# Varying an antibody Fv against an acyl carrier protein

The target is an acyl carrier protein from Betaproteobacteria.

Target sequence: MDILTVIRDFLHDRLEIDPATIQPETTLAELQIDSLMLVELIFECEDKFHVTFERDTPAPKNIGELVVIVEEFIAESKKTEQT

Starting Fv, numbered sequentially along each chain (H: heavy, L: light; target residues take no prefix): VH: EVQLVESGGGLVQPDGSLRLSCAVSGYSISGSRRWNWIRQAPGKGLEWVASVLSKSNIKYNPSVKGRITISRDDSKNTFYLQMNSLRAEDTAVYYCARDMEFPPGGAFDVWGQGTLVTVSS VL: DIQLTQSPSSLSASVGDRVTITCRASQSLLMYDVLLLNWYQQKPGKAPKLLIYAASYLQSGVPSRFSGSGSGTDFTLTISSLQPEDFATYYCQQGYTPPYTFGQGTKVEIK

Here is the predicted structure of the unmutated complex.
């Protein structure tokens, strides 16, 4: 499943934002995403991609940064699975 | 109205096995929610045991890993806790609970009534 | 694992009293600006009932005399005017990271 698609679907479902307007450069501030919604989005990504984020991970400023963070934790999860 | 009802508790011998069921009504368990088991030993506090979102997204308390398996059957709108190699410390009331939708993960907004598991000597 | 320590372990109070229960976490429960600490009420023979989530948000249907506050590791549940139905055991619980853990509980008894 594509990471950007999961984020777009979540934002569409929760905030009724047109997925087509959500690009990597789109900021969380532009979308008016508060801290509680950001935590929900992070947990949604954890569930969809079967990863656990480091809880002290810096807040992403835009959608592209969030995608990079998710990619990094997916890669870490794959290292843990390889023994 | 969402309701969770546990069943399958009872008296069991050490090293025995038991399967608990949590029947869910008023909500489909196939939705995007985590389903949990939490236990409470007599006169003691609460301990989170396990959660399931999907067959590939299951989390266990390390204290029970290897002996306890959580699973779900969407066709019966029911999830389960299989307990093997039971020990005296597994004696508790077992609650099933649903994760709160917002924020997801870690808060439990709907609980069942509990079912008692007693592991005798 | 994150340890949660509640104080006091028990207390006696009268109807109308202001009651304060504290919970201390062994590490910060702050994720961004959100404090992932929850409070439950449990009466004998009953399942716990969620009161407060994310440290300070009141769950739907919970009376406004209940409130929560906190910072990274230190949290407080307050009952502004204790009612007869509030005599119960109260638990804090962290939703920050698995395994999710609970405080040992605080029993609120009639004086």
């Amino acid at each position: 499943m594509d990471i950007l698609t999961v984020i777009r679907d979540f934002l569409h479902d929760r905030l009724e934002i047109d997925p087509a307007t959500i690009q990597p450069e789109t900021t969380l501030a532009e979308l008016q995403i508060d801290s509680l919604m950001l935590v929900e989005l992070i947990f949604e990504c954890e569930d969809k991609f079967h990863v656990t984020f480091e809880r002290d991970t810096p807040a992403p400023k835009n959608i592209g940064e969030l995608v990079v963070i998710v990619e990094e934790f997916i890669a870490e999860s794959k290292k843990t699975e390889q023994t | 109205e969402v309701q969770l009802v546990e069943s399958g508790g009872g008296l069991v011998q050490p090293d025995g096995s038991l399967r608990l069921s949590c029947a869910v009504s008023g909500y489909s368990i196939s939705g995007s929610r985590r389903w949990n088991w939490i236990r409470q030993a007599p006169g003691k506090g609460l301990e989170w045991v396990a959660s399931v979102l999907s067959k590939s997204n299951i989390k266990y308390n390390p204290s029970v890993k290897g002996r306890i398996t959580i699973s779900r059957d969407d066709s019966k709108n029911t999830f389960y806790l299989q307990m093997n190699s039971l020990r005296a410390e597994d004696t508790a009331v077992y609650y099933c609970a649903r994760d709160m939708e917002f924020p997801p993960g870690g808060a439990f907004d709907v609980w069942g009534q509990g079912t008692l598991v007693t592991v005798s000597s | 694992d994150i340890q949660l320590t509640q104080s006091p372990s028990s207390l006696s109070a009268s109807v109308g009293d202001r009651v304060t229960i504290t919970c201390r976490a062994s590490q910060s429960l702050l994720m961004y600006d959100v404090l992932l600490l929850n409070w439950y009420q449990q009466k004998p023979g009953k399942a716990p009932k969620l009161l407060i989530y994310a440290a300070s948000y009141l769950q739907s249907g919970v009376p406004s005399r209940f409130s929560g506050s906190g910072s990274g590791t230190d949290f407080t549940l307050t009952i502004s005017s204790l009612q007869p139905e509030d005599f119960a055991t109260y638990y804090c619980q962290q939703g920050y990271t698995p395994p999710y853990t609970f405080g040992q509980g605080t029993k609120v008894e009639i004086k």

Nothing here is measured in the lab: the structures are computed, and each effect is judged by how a prediction rates the interface.

## 1. G to E at position H:105

Mutating G to E at position H:105, in CDR-H3, leaves predicted affinity essentially unchanged. The glycine only grazes target F43. The glutamate puts a negative charge near E46 and D47, both acidic themselves, and H:N57 loses its packing against H50. A flexible side chain may be able to ease that repulsion, but it finds no partner here. The starting design remains the parent.

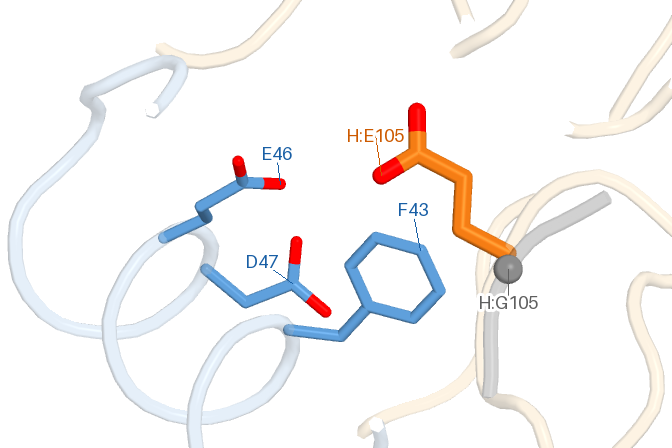
G to E at position H:105 beside F43, E46 and D47, with the old side chain in gray, the new one in orange and target residues in blue. Dashes in these pictures mark polar contacts in a single prediction; the text counts only contacts that most of the models share.

## 2. S to E at H:56, Y to S at L:32, Y to H at L:96

This variant combines S to E at position H:56, Y to S at position L:32 and Y to H at position L:96, and it underperforms badly in silico. In the parent, H:S56 in CDR-H2 sits at the fringe of H50. L:Y32 in CDR-L1 rests on L38 and A59, while L:Y96 in CDR-L3 lies against R55 and hydrogen bonds to it through its own backbone.

The variant cannot be placed reliably on the target, so there are no new contacts to read. Shrinking both tyrosines plausibly costs packing surface, although the mutations cannot be separated here. None is kept.

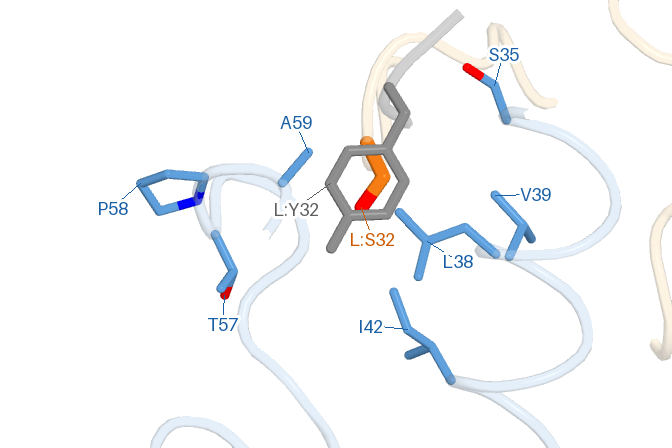
Y to S at position L:32, with target S35, L38, V39, I42, T57, P58 and A59.

## 3. M to D at position L:31

With M to D at position L:31, predicted affinity decreases sharply. This CDR-L1 methionine lies across V39, I42 and F43 and also touches R55, so its surroundings are largely nonpolar. The aspartate variant has no dependable binding mode. The likely reason is that a short, charged side chain cannot cover this patch and is costly to strip of water, even with an arginine nearby. The methionine stays.

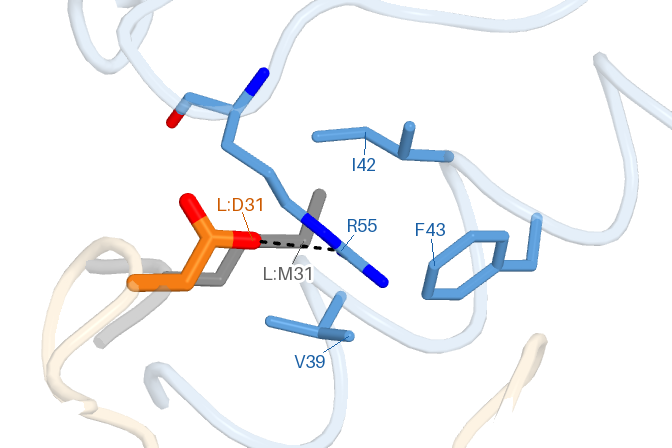
M to D at position L:31, with target V39, I42, F43 and R55.

## 4. S to I at H:56, Y to K at L:32, Y to R at L:57

Together, S to I at position H:56, Y to K at position L:32 and Y to R at position L:57 give what is expected to be a much weaker binder. The serine has little contact to lose, but L:Y32 covers L38 and A59, and L:Y57 in CDR-L2 leans on target L36. No trustworthy pose emerges for the variant.

Positive charge might seem a good match for so acidic a target, yet these charges replace rings that face hydrophobic residues. That mismatch is a reasonable explanation, though it does not single out one mutation. The parent is unchanged.

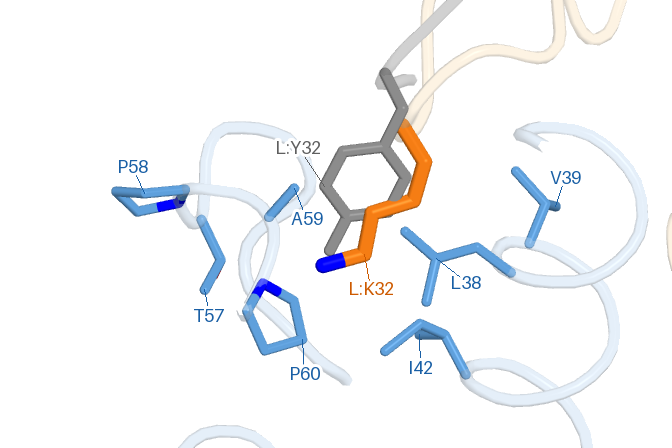
Y to K at position L:32, with the variant laid onto the parent's pose near L38, V39, I42, T57, P58, A59 and P60.

## 5. S to F at H:54, D to S at L:33, Y to G at L:57

The variant with S to F at position H:54, D to S at position L:33 and Y to G at position L:57 underperforms in silico. In the parent, H:S54 just brushes H50, L:D33 sits against S35 and hydrogen bonds to it, and L:Y57 contacts target L36.

The modelled placement is again too uncertain to interpret. Added bulk in CDR-H2, an altered hydrogen bond and a missing ring could each contribute. All three mutations are dropped.

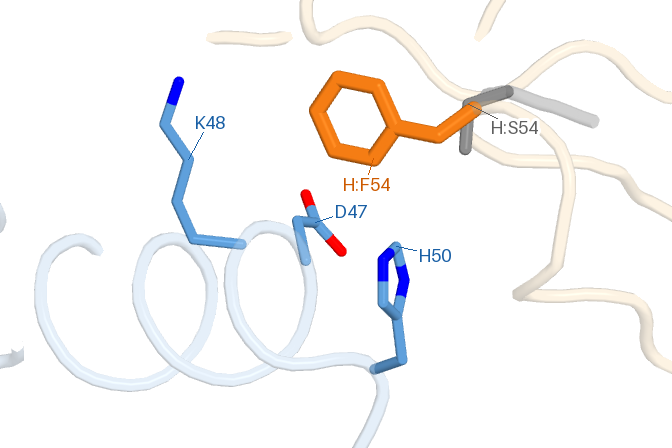
S to F at position H:54, with target D47, K48 and H50.

## 6. Y to R at position L:32

On its own, Y to R at position L:32 causes a large decrease in predicted affinity. The tyrosine's packing on L38 and A59 gives way to a complex with no well-defined pose, so changing this one residue is enough to undo the modelled interface.

Serine, lysine and arginine have now all appeared here in poorly performing variants, though only arginine is tested alone. The simplest inference is that this pocket needs a broad, mostly nonpolar ring, which none of them supplies. The tyrosine is retained.

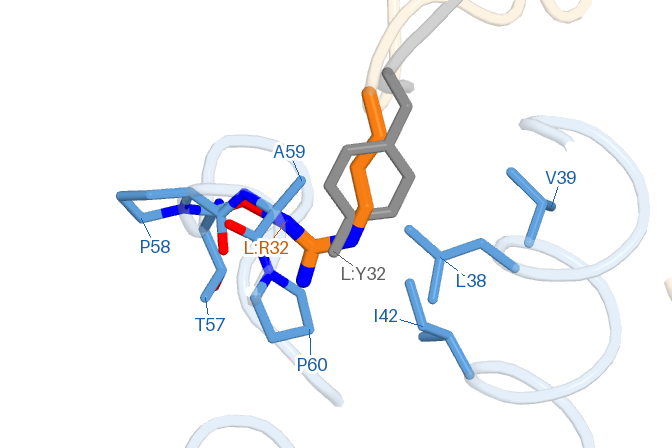
Y to R at position L:32, with target L38, V39, I42, T57, P58, A59 and P60.

## 7. S to D at position H:32

Changing S to D at position H:32, in CDR-H1, makes no real difference in silico. The serine is marginally in touch with K48, which could in principle pair with an acid, but the aspartate makes no consistent contact with the target. Elsewhere, L:L36 picks up packing on F43 while H:F102 loses it on target L36. The position seems too peripheral for the charge to matter, and the mutation is not carried forward.

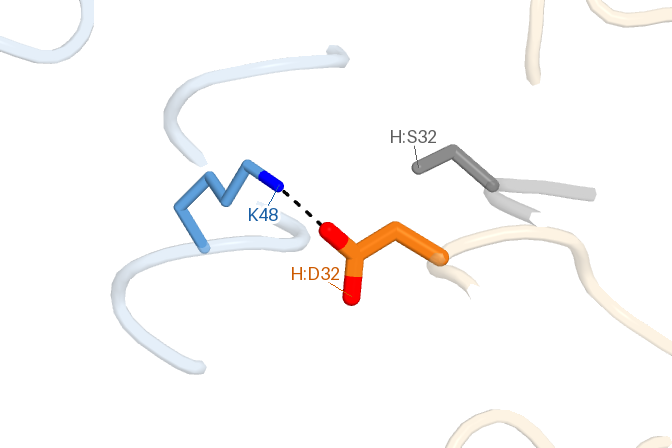
S to D at position H:32, with target K48.

## 8. A to L at position L:54

The variant with A to L at position L:54, in CDR-L2, outperforms the parent in silico. Both alanine and leucine make only glancing contact with target L36, and nearby L:Y57 actually loses its packing on that residue. The contacts therefore do not explain the gain. A larger aliphatic side chain may suit this hydrophobic edge or support the neighbouring loops, but that is conjecture. This variant becomes the parent.

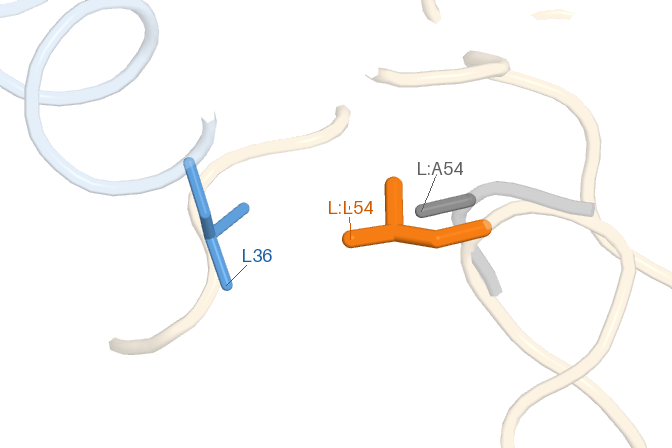
A to L at position L:54, with target L36.

## 9. S to R at position H:56

After S to R at position H:56, the Fv is expected to bind about as well as the parent. The longer arginine lies against H50, which the serine hardly reaches, but it forms no salt bridge. A little extra contact at the rim apparently adds little, and the parent keeps its serine.

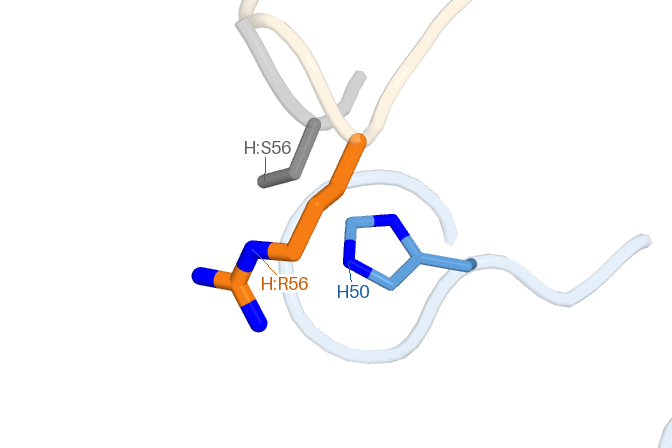
S to R at position H:56, with target H50.

## 10. G to R at position H:106

Predicted affinity increases with G to R at position H:106, in CDR-H3. The glycine has no lasting contact with the target, whereas the arginine lies against F43 and forms a salt bridge with E46. Arginine suits such a boundary, since its aliphatic stem can cover an aromatic ring while its charged tip reaches a carboxylate.

The surrounding interface adjusts too. H:P104 gains packing on V39, and L:Y32 gains it on P60 while moving its hydrogen bond from the backbone of T57 to the side chain. L:M31 lets go of I42 and R55. The new arginine contacts are the most direct explanation for the gain, and H:R106 joins L:L54 in the parent.

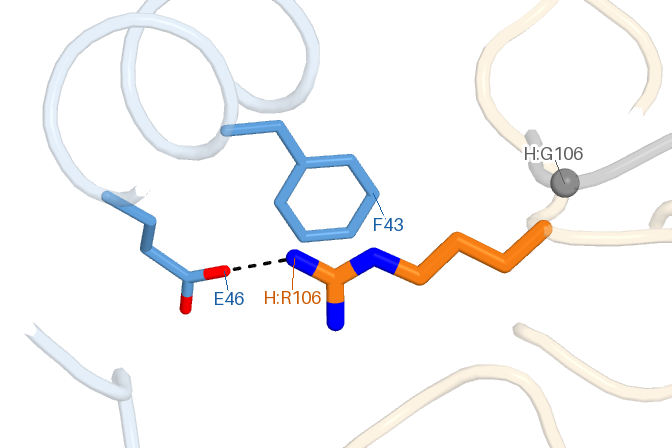
G to R at position H:106, with target F43 and E46.

## 11. F to E at position H:102

Mutating F to E at position H:102, also in CDR-H3, has no appreciable effect on predicted affinity. In the current parent, the ring rests against R14 and E40. Glutamate forms a salt bridge with R14 but also comes close to the negative charge of E40, and L:Y96 gains a hydrogen bond to the backbone of D56. The new attractions may roughly offset the repulsion and lost packing. The parent stays as it is.

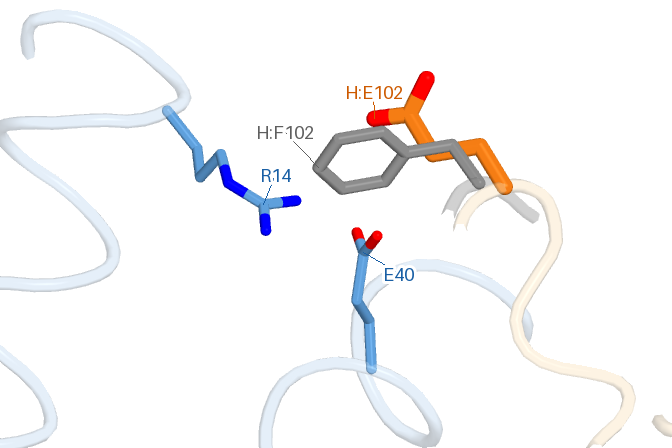
F to E at position H:102, with target R14 and E40.

## 12. L to F at position H:53

With L to F at position H:53, in CDR-H2, the Fv is expected to be a weaker binder. Both side chains pack against D47, and the variant even gains contact between L:D33 and S35, so the contacts do not account for the decline. Perhaps the rigid ring fits less comfortably beside D47, which also forms a salt bridge with H:R34. The leucine is kept.

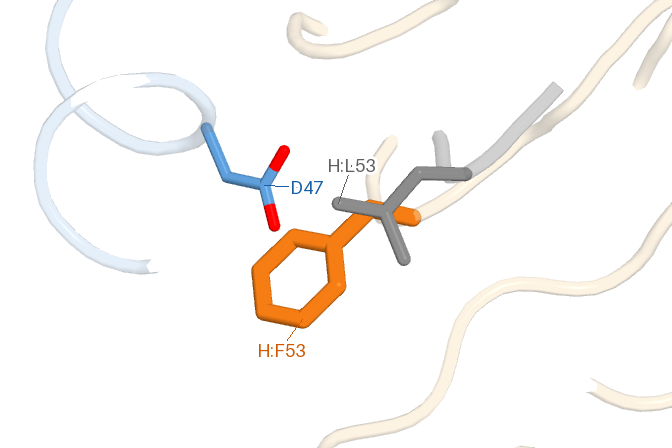
L to F at position H:53, with target D47.

## 13. F to N at position H:102

The variant with F to N at position H:102 performs on a par with the parent in silico. Asparagine trades the ring's packing on R14 and E40 for a hydrogen bond to R14, and H:P104 loses contact with V39. Aromatic, acidic and neutral polar side chains all fare similarly here, which suggests a tolerant position with several ways of meeting R14. The mutation is not adopted.

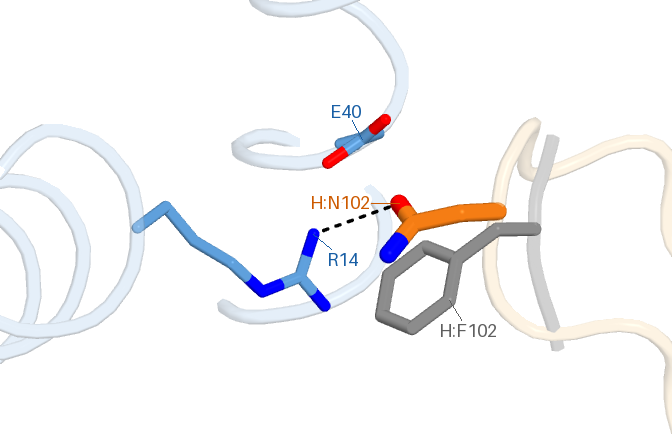
F to N at position H:102, with target R14 and E40.

## 14. F to E at H:102, R to G at H:106, T to R at L:97

Combining F to E at position H:102, R to G at position H:106 and T to R at position L:97 decreases predicted affinity steeply. The Fv shifts on the target, and neither H:E102 nor H:G106 holds a contact, so the packing on R14, E40 and F43 from these positions is gone. L:T97 in CDR-L3 only skims T52, F53 and E54, but its arginine replacement takes over the salt bridge to E46.

In the new pose, H:R34 pairs with E40 instead of D47, and H:S32 packs and hydrogen bonds against R14. H:L53 leaves D47, and H:S56 loses its backbone hydrogen bond to H50. Since H:E102 alone is neutral, suspicion falls on removing H:R106, adding L:R97, or the combination. Reaching E46 from another loop does not rescue this variant, and it is discarded.

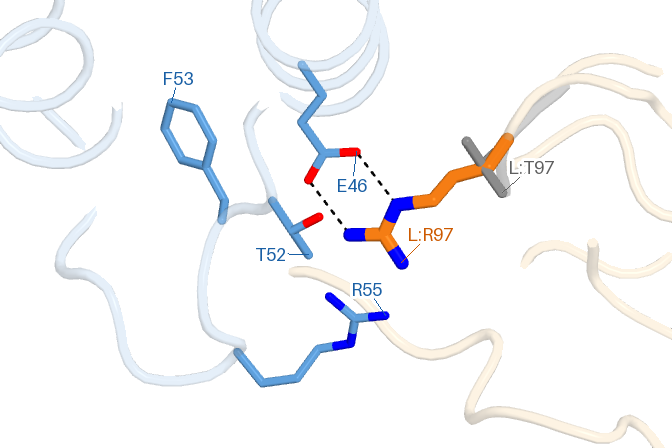
T to R at position L:97, with the parent laid onto the new pose near E46, T52, F53 and R55.

## 15. F to E at H:102, P to K at H:104, G to L at H:105

With F to E at position H:102, P to K at position H:104 and G to L at position H:105, the variant outperforms the parent in silico. The proline packs on target L36, V39, E40 and F43. The lysine keeps contact with E40 and F43, extends along E44, forms salt bridges with E44 and D47, and hydrogen bonds to E40 through its backbone, as proline cannot.

H:E102 now has only slight contact with R14, and H:L105 lightly touches target L36 and F43, where the glycine had no stable contact. Around them, H:E101 gains a backbone hydrogen bond to R14, H:P103 settles on E40 and H:R106 hydrogen bonds to the backbone of F43, while L:M31 loses F43. The lysine's match to the acidic helix is an attractive explanation, but it is never tested alone, so the gain belongs to the set. All three mutations are kept.

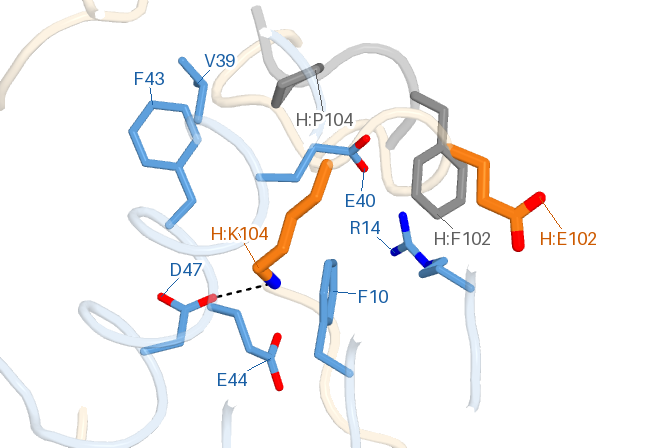
P to K at position H:104 and F to E at position H:102, with target F10, R14, V39, E40, F43, E44 and D47.

## What this target wants from a binder

The best design is variant 15, which carries L:L54, H:E102, H:K104, H:L105 and H:R106. Its interface is modelled with confidence, and it is expected to be a much stronger binder than the starting Fv.

Final sequence: VH: EVQLVESGGGLVQPDGSLRLSCAVSGYSISGSRRWNWIRQAPGKGLEWVASVLSKSNIKYNPSVKGRITISRDDSKNTFYLQMNSLRAEDTAVYYCARDMEEPKLRAFDVWGQGTLVTVSS VL: DIQLTQSPSSLSASVGDRVTITCRASQSLLMYDVLLLNWYQQKPGKAPKLLIYLASYLQSGVPSRFSGSGSGTDFTLTISSLQPEDFATYYCQQGYTPPYTFGQGTKVEIK

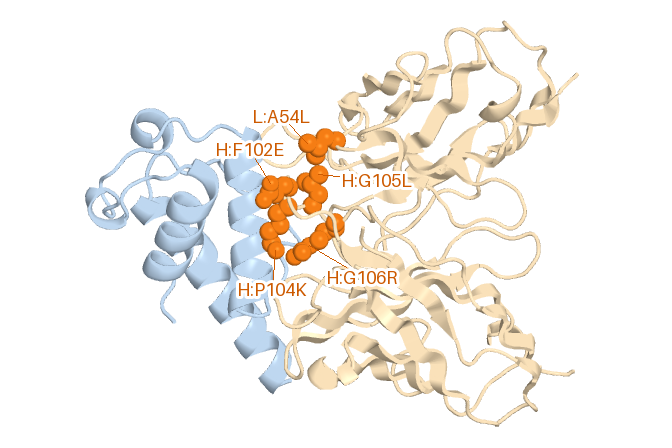
The whole final complex, with the target in pale blue, the binder in pale orange and side chains that differ from the start as orange spheres.

The predictions favor nonpolar light-chain residues over the target's hydrophobic patch. The ring of L:Y32 covers L38, V39, I42, A59 and P60, and its hydroxyl can hydrogen bond to T57. L:M31, L:V34 and L:L36 gather around V39, and leucine is preferred to alanine at L:54, beside target L36.

Along the acidic part of the same helix, they favor long basic side chains from the heavy chain. H:R106, the one supported by a single mutation, lies on F43 and pairs with E46 and D47. H:K104 reaches E44 and D47, H:R34 pairs with D47, and H:K59 with E46. Basic R14 takes the opposite charge, from H:E101, while H:102 accepts varied chemistry.

The changes to avoid, by these predictions, are a charge in place of L:M31 or L:Y32, phenylalanine at H:53, and moving the arginine from H:106 to L:97, at least alongside H:E102. Charges added at H:32, H:56 or H:105, where they find no partner, bring no predicted benefit.